# A minibinder for HypA, one replacement at a time

A phenylalanine is the only aromatic residue at this site on HypA, a hydrogenase maturation factor from Ktedonobacterales. It sits in a stretch of strand beside a helix bearing both hydrophobic and charged side chains. Every structure and binding outcome here was predicted from modeled complexes, not measured.

Target: MHELSIAQGIADVVEEQARICNAAHVREIRLKIGEANGVVYDSLTFCFEMIASLNPMLAGVQLVIDHVPHRAYCQTCHQDFVILNYIPQCPHCQQWSREIISGTELEVLEMEFASGGEEQ

Starting binder, 66 residues: RRLRITIKLEPIGDGLLAHVRRRNDDDDDDDDDEEIYIILPPKDPNGPTYIYRLVNGRLVLVEVRQ

Predicted starting complex, target first:
């Protein structure tokens, strides 16, 4: 399962970073997920929430997702456009662009955690 | 407390490459704490996950997760 492996990898890296910072638990994780990275959003979030529920560091974590459209830049028109069906053809001039702006992102943008000084 | 971490994830084969950049609370901090991790999925579904960090051009095992 592609999404399960990705979700597990995210959880692993987030937990490692939290441990380095002596966090008591992670409260919020903000993700940036592109439309064109081959990942099904609902499957990824479902897998991550299940994995997180079994991890004391991540239990109850709030997942915030920034969705990023598949977009390119048309050098002829000097405008961004949305890519449809993975065909980077500008809707104004019909030329193909190879300058992809976004849509393949899979990033943790930031995380919020309780430090060791905030423990009960 | 909020930690500003950017983790860019890139699938590599069956594993995951993670570029981690941490930012301190300072807004003019030019110290880029950039780390690269590689997470390898278990070969056996019941086996461990291996997490490596790239240190001075070498992969160093930093975590084994069950």
């Amino acid at each position: 399962m592609h999404e399960l492996s990705i979700a597990q990898g995210i959880a692993d890296v987030v937990e490692e970073q939290a441990r380095i910072c002596n966090a008591a638990h992670v409260r919020e994780i903000r993700l940036k997920i592109g439309e064109a990275n081959g990942v099904v959003y609902d499957s990824l979030t479902f897998c991550f929430e299940m994995i997180a529920s079994l991890n004391p560091m991540l239990a109850g974590v709030q997942l915030v997702i920034d969705h990023v459209p598949h977009r390119a830049y048309c050098q002829t028109c000097h405008q961004d456009f949305v890519i449809l069906n993975y065909i980077p053809q500008c809707p104004h001039c019909q030329q193909w662009s190879r300058e992809i702006i976004s849509g393949t992102e899979l990033e943790v943008l930031e995380m919020e955690f309780a430090s060791g000084g905030e423990e009960q | 407390r909020r930690l500003r971490i950017t983790i860019k994830l890139e699938p590599i084969g069956d594993g995951l490459l993670a570029h981690v950049r941490r930012r301190n609370d300072d807004d003019d901090d030019d110290d880029d704490d950039e780390e690269i991790y590689i997470i390898l999925p278990p070969k056996d579904p019941n086996g461990p996950t291996y997490i490596y960090r790239l240190v001075n051009g070498r992969l160093v095992l930093v975590e084994v997760r069950q």

## The binder's first strand and the loop before it

With Lys8Arg and Leu9Gln in the binder's first strand and Tyr37Pro in its third, the predicted verdict was impairment. Neither this candidate nor the start could be placed confidently on the target, so contacts offered no explanation. The start remained the working design.

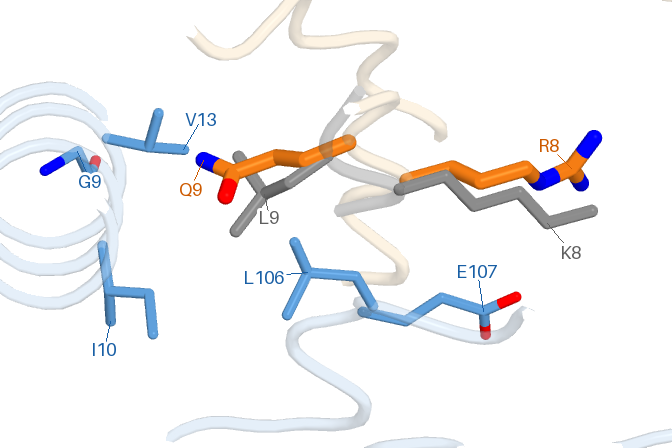
Leu9Gln and Lys8Arg near target Ile10, Val13 and Leu106, with old side chains gray, new ones orange and target residues blue. Dashes in these pictures mark polar contacts in a single prediction; the text counts only contacts that most of the models share.

Next came Leu9Phe alone, which was predicted to help binding and was kept. The binder now had a defined pose: Phe9 packed against target Ile10, Val13, Leu106 and Val108 and formed a backbone hydrogen bond with Leu106. The larger ring probably filled the hydrophobic space between the target's helix and strand.

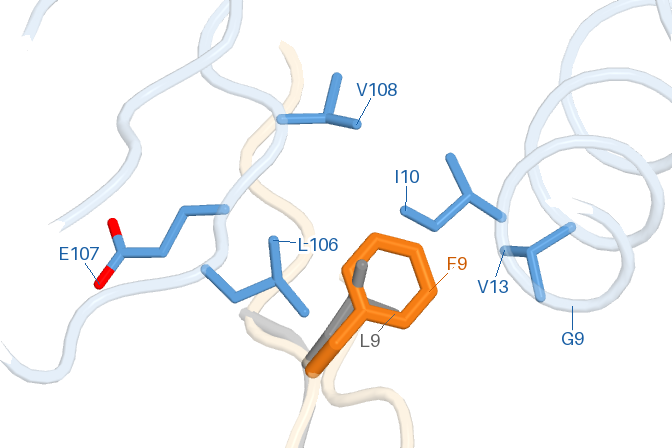
Leu9Phe with target Ile10, Val13, Leu106 and Val108.

For Arg1Gly, in the binder's opening loop, predicted binding roughly matched the working design. Glycine retained the backbone hydrogen bond to target Phe113, which needs no side chain. Arg1 stayed.

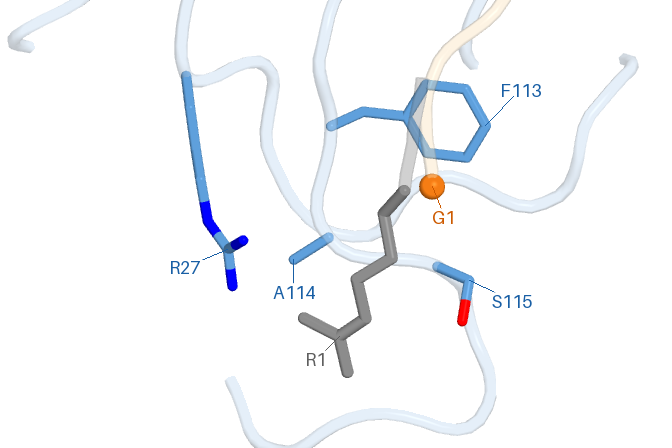
Arg1Gly beside target Arg27 and Phe113.

When Arg1Gly was paired with Val62Ile in the fifth strand, the predicted verdict was little change. Gly1 added a backbone hydrogen bond to target Glu118, and Ile62 grazed target Glu16, which valine had not steadily reached. Neither replacement was kept.

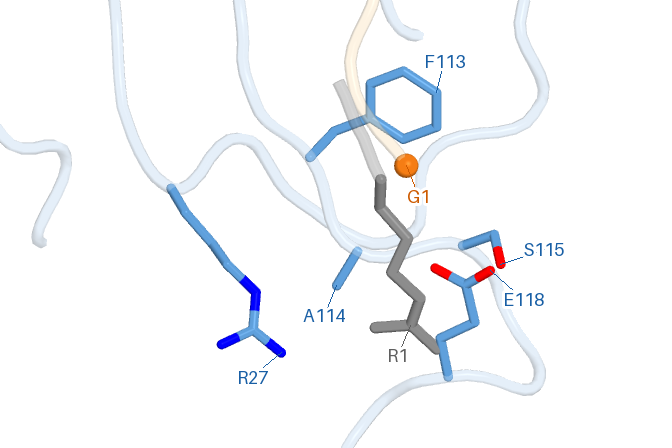
Arg1Gly with target Phe113 and Glu118.

Arg1Ile, Ile5Val and Phe9Tyr together were predicted to hurt binding and were dropped. The pose became uncertain. Ile5 had rested on target Gln17, Glu110 and Met111, and valine offers less surface, while tyrosine would bring a hydroxyl into Phe9's hydrophobic surroundings. Either could have mattered, but no replacement was isolated.

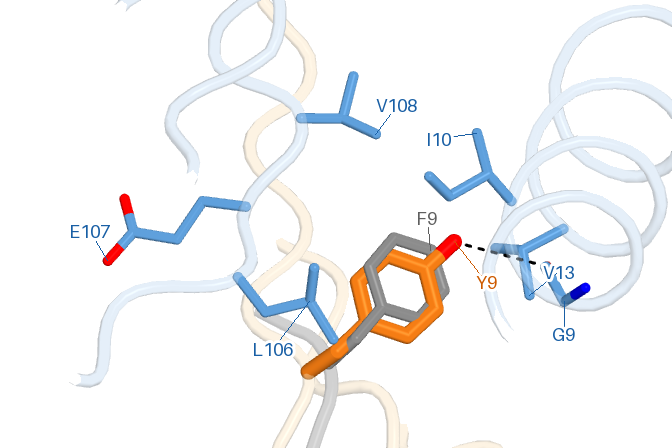
Phe9Tyr among target Ile10, Val13, Leu106 and Val108.

For Thr6Gln, the computed result was near parity. Threonine had only brushed target Glu107 and Val108, whereas the longer glutamine hydrogen-bonded to Glu107. Such a bond may gain little when water competes for both partners. Thr6 stayed.

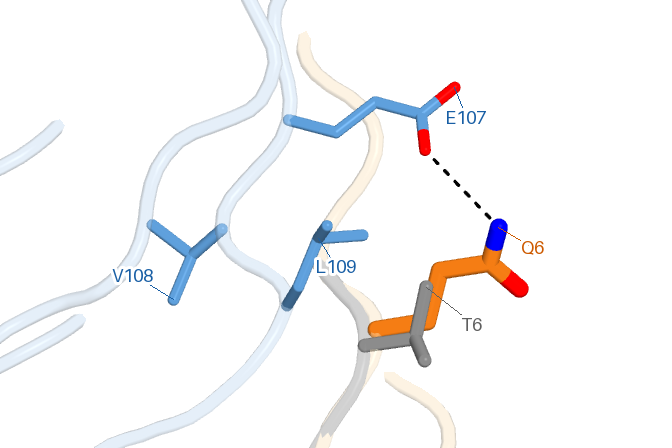
Thr6Gln beside target Glu107, Val108 and Leu109.

With Leu3Tyr in the first strand and Val62Ile, the predicted verdict was improvement, and both entered the working design. Like leucine, Tyr3 packed on target Cys21 and Phe113 and made a backbone hydrogen bond with Met111. Ile62 again grazed target Glu16. The other gains lay elsewhere: binder Ile5 reached target Phe113, binder Thr6 bonded to the backbone of target Leu109, and binder Arg22 met target Ile20. A subtle reseating may have been responsible.

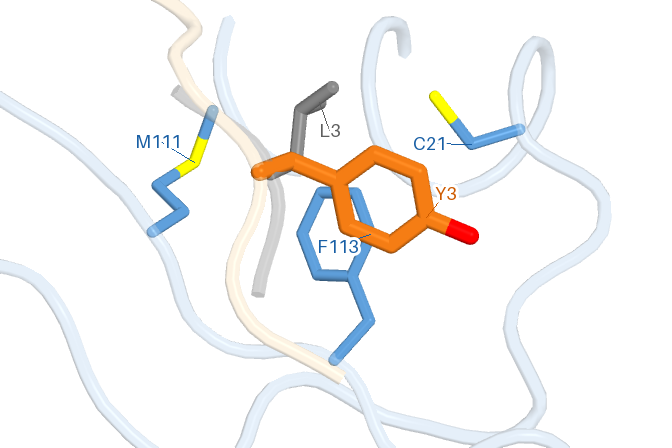
Leu3Tyr with target Cys21, Met111 and Phe113.

## The hydrophobic face of the target helix

Leu16Phe in the second strand, combined with Ile62Val, was predicted to hurt binding. Leu16 had lain on target Gly9, but the ring lay on Ser5 and Ile6 instead, while Val62 lost touch with the target. Despite some new packing, hydrogen bonds from binder Thr6 to target Leu109 and from binder Glu35 to target Gln17 disappeared, suggesting a shifted fit. Both replacements were dropped.

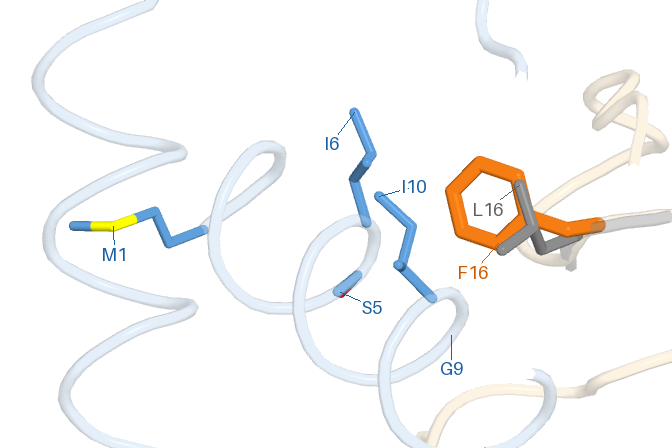
Leu16Phe with target Ser5, Ile6 and Gly9.

For Ile7Leu with Ile39Thr, the predicted result was a large loss, and the candidate was discarded. No reliable pose remained. In the first strand, Ile7 had packed on target Val13 and Val108 and paired with the Val108 backbone; in the third, Ile39 had lightly touched target Gly9, Asp12 and Val13. Leucine branches differently and favors strands less, and threonine adds polarity, so either might have disturbed the fit.

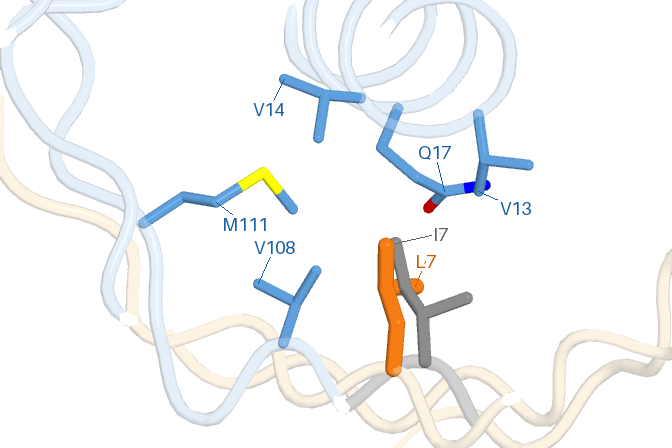
Ile7Leu near target Val13, Val108 and Met111.

When Leu16His and Ile51His were introduced, the predicted verdict was severe impairment, and neither was kept. The binder again lacked a dependable pose. Leu16 had covered target Gly9, and Ile51, in the fourth strand, had packed on target Asp12. Polar rings plausibly substituted poorly for these hydrophobic side chains, though their effects could not be separated.

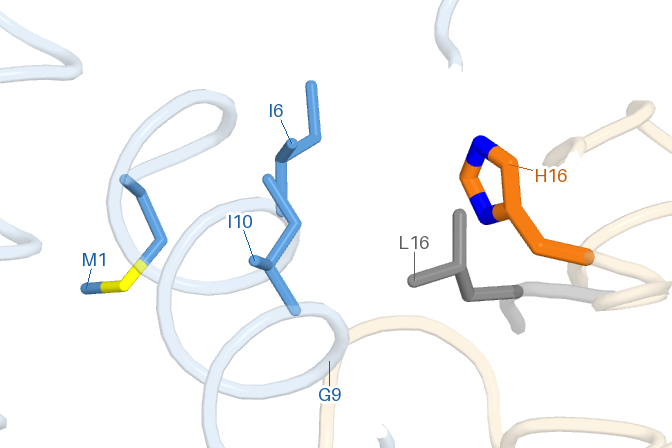
Leu16His near target Ile6, Gly9 and Ile10.

## Along the helix and its acidic side

Glu63Arg, in the fifth strand, was predicted to help binding and joined the working design. Glutamate had made no lasting target contact, whereas arginine formed a salt bridge with target Glu15, and binder Ile62 settled against target Glu16. A positive charge probably suited this acidic stretch better than another negative one.

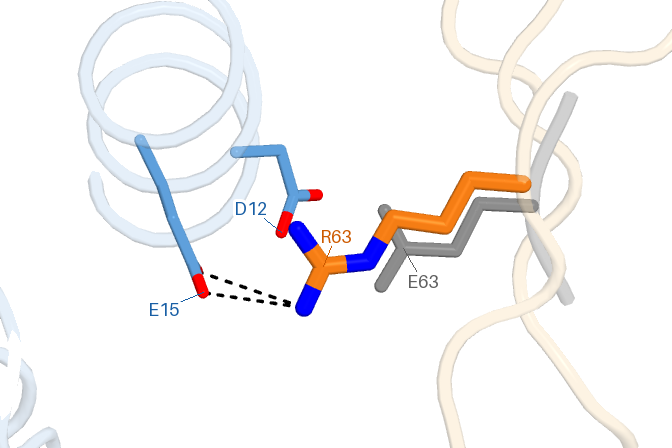
Glu63Arg with target Asp12 and Glu15.

For Phe9Ile with Ile39Ser, predicted binding fell below the working design. Ile9 still touched target Ile10 and Leu106 but missed Val13, and Ser39 no longer steadily touched the helix. Binder Tyr37 lost target Glu16 and Gln17, although binder Glu34 and Ile38 gained contacts. The smaller side chains seemed to reseat the sheet less favorably, and both were dropped.

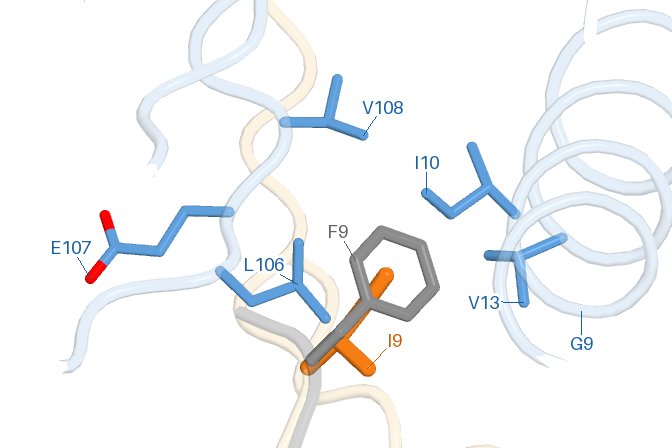
Phe9Ile with target Ile10, Val13 and Leu106.

With Ile39Val, Pro41Phe and Ile51Met, the predicted verdict was improvement, and all were carried forward. Val39 packed on target Gly9, which isoleucine had only skimmed. Further along the third strand, Phe41 covered target Ser5 and Ile6, where proline had made no stable contact. Flexible Met51 extended its position's reach from target Asp12 to Val13 and Glu16. Broader coverage of the helix likely helped, though this candidate could not apportion credit.

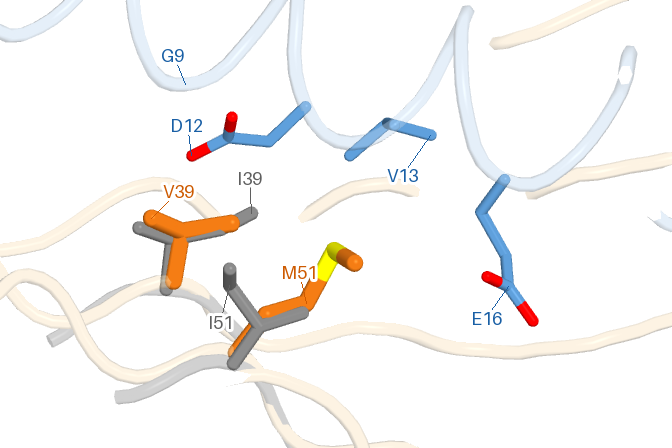
Ile51Met and Ile39Val with target Gly9, Asp12, Val13 and Glu16.

## The edges of the interface

Tyr3Leu was predicted to leave binding about the same. Leucine preserved the packing on target Cys21 and Phe113 and the backbone bond with Met111, so the ring appeared dispensable here. The working design kept Tyr3.

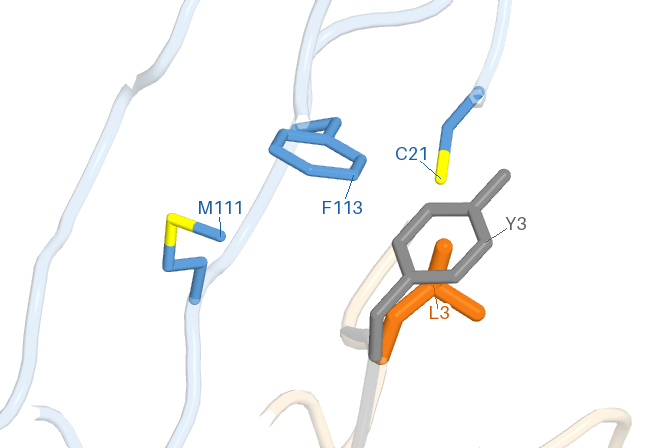
Tyr3Leu with target Cys21, Met111 and Phe113.

For Tyr3Leu combined with Phe41Pro, the computed result was a loss. Leu3 held the same contacts, but Pro41 merely brushed target Ser5 and missed Ile6. Binder Tyr37 left target Val13, and salt bridges from binder Arg2 and Arg53 to target Glu28 and Glu16, respectively, vanished. Since Tyr3Leu alone had been neutral, the comparison pointed to the value of Phe41, which stayed.

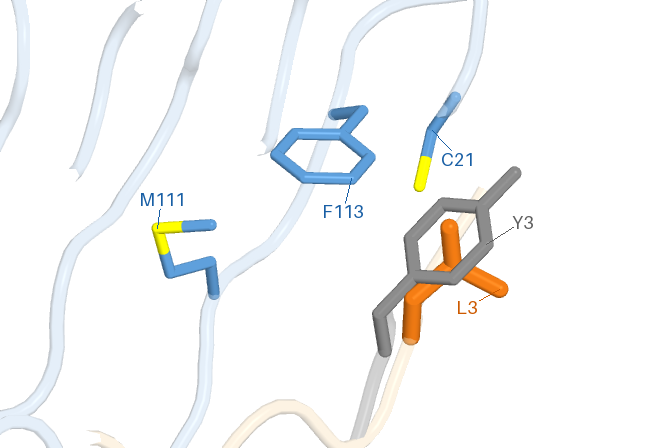
Tyr3Leu, from the paired candidate, beside target Cys21, Met111 and Phe113.

When Arg1Gly was introduced with Asp14Asn, another loop replacement, the predicted verdict was improvement, and both were kept. Gly1 lost the backbone bond to target Phe113, and position 14 made no steady target contact before or after. Binder Thr6 gained packing on target Leu109, while binder Arg2 lost its contacts with target Glu28 and Glu110 and its proximity to like-charged Arg30. These changes did not clearly explain the gain.

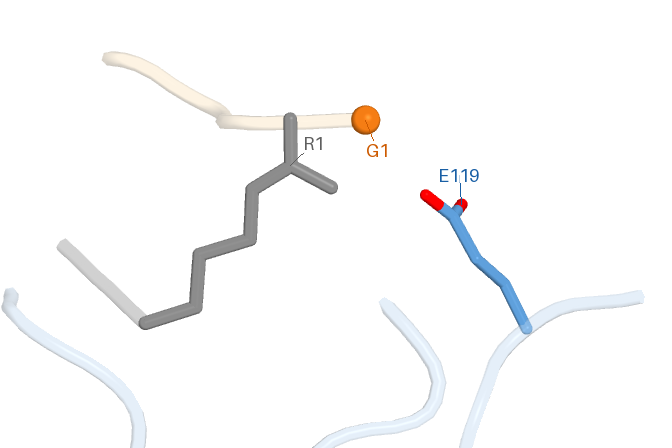
Arg1Gly near target Glu119, with the old binder laid onto the new pose.

## What the target wants from a binder

That candidate was the best overall, with a confidently modeled interface and far better predicted binding than the start.

Final binder: GRYRITIKFEPIGNGLLAHVRRRNDDDDDDDDDEEIYIVLFPKDPNGPTYMYRLVNGRLVLIRVRQ

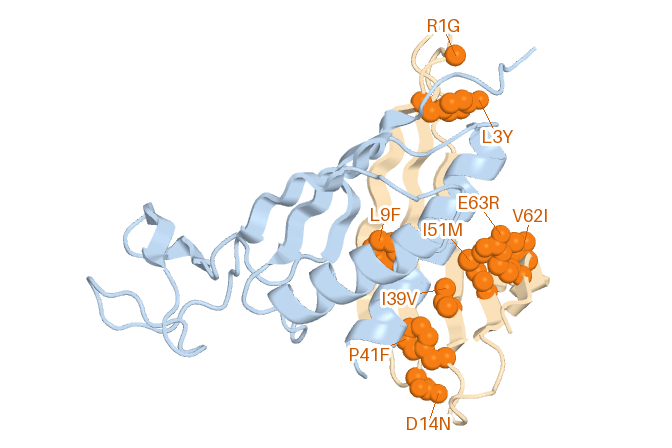
The final complex, with the target pale blue, the binder pale orange and side chains that differ from the start as orange spheres.

The predictions favored a binder strand paired with the target's, with Ile7 and Phe9 bonding to the backbones of target Val108 and Leu106 and packing against Val13. Phenylalanine at binder position 9 had the clearest support. Binder Ile5 covered target Met111 and Phe113, while position 3 accepted leucine or tyrosine against target Cys21.

Over the helix, they favored hydrophobic cover: binder Leu16 and Val39 on target Gly9, Phe41 on target Ser5 and Ile6, and Met51 and Tyr37 around target Val13 and Glu16. The acidic side suited arginine, with binder Arg63 and Arg65 finally bridging to target Asp12 and Glu15, and binder Arg53 to target Glu16.

The predictions disfavored glutamate at binder position 63 and proline at 41. They also argued against polar side chains at 9, 16, 39 and 51, a ring at 16, and leucine at 7, although each of those was tried only alongside other replacements.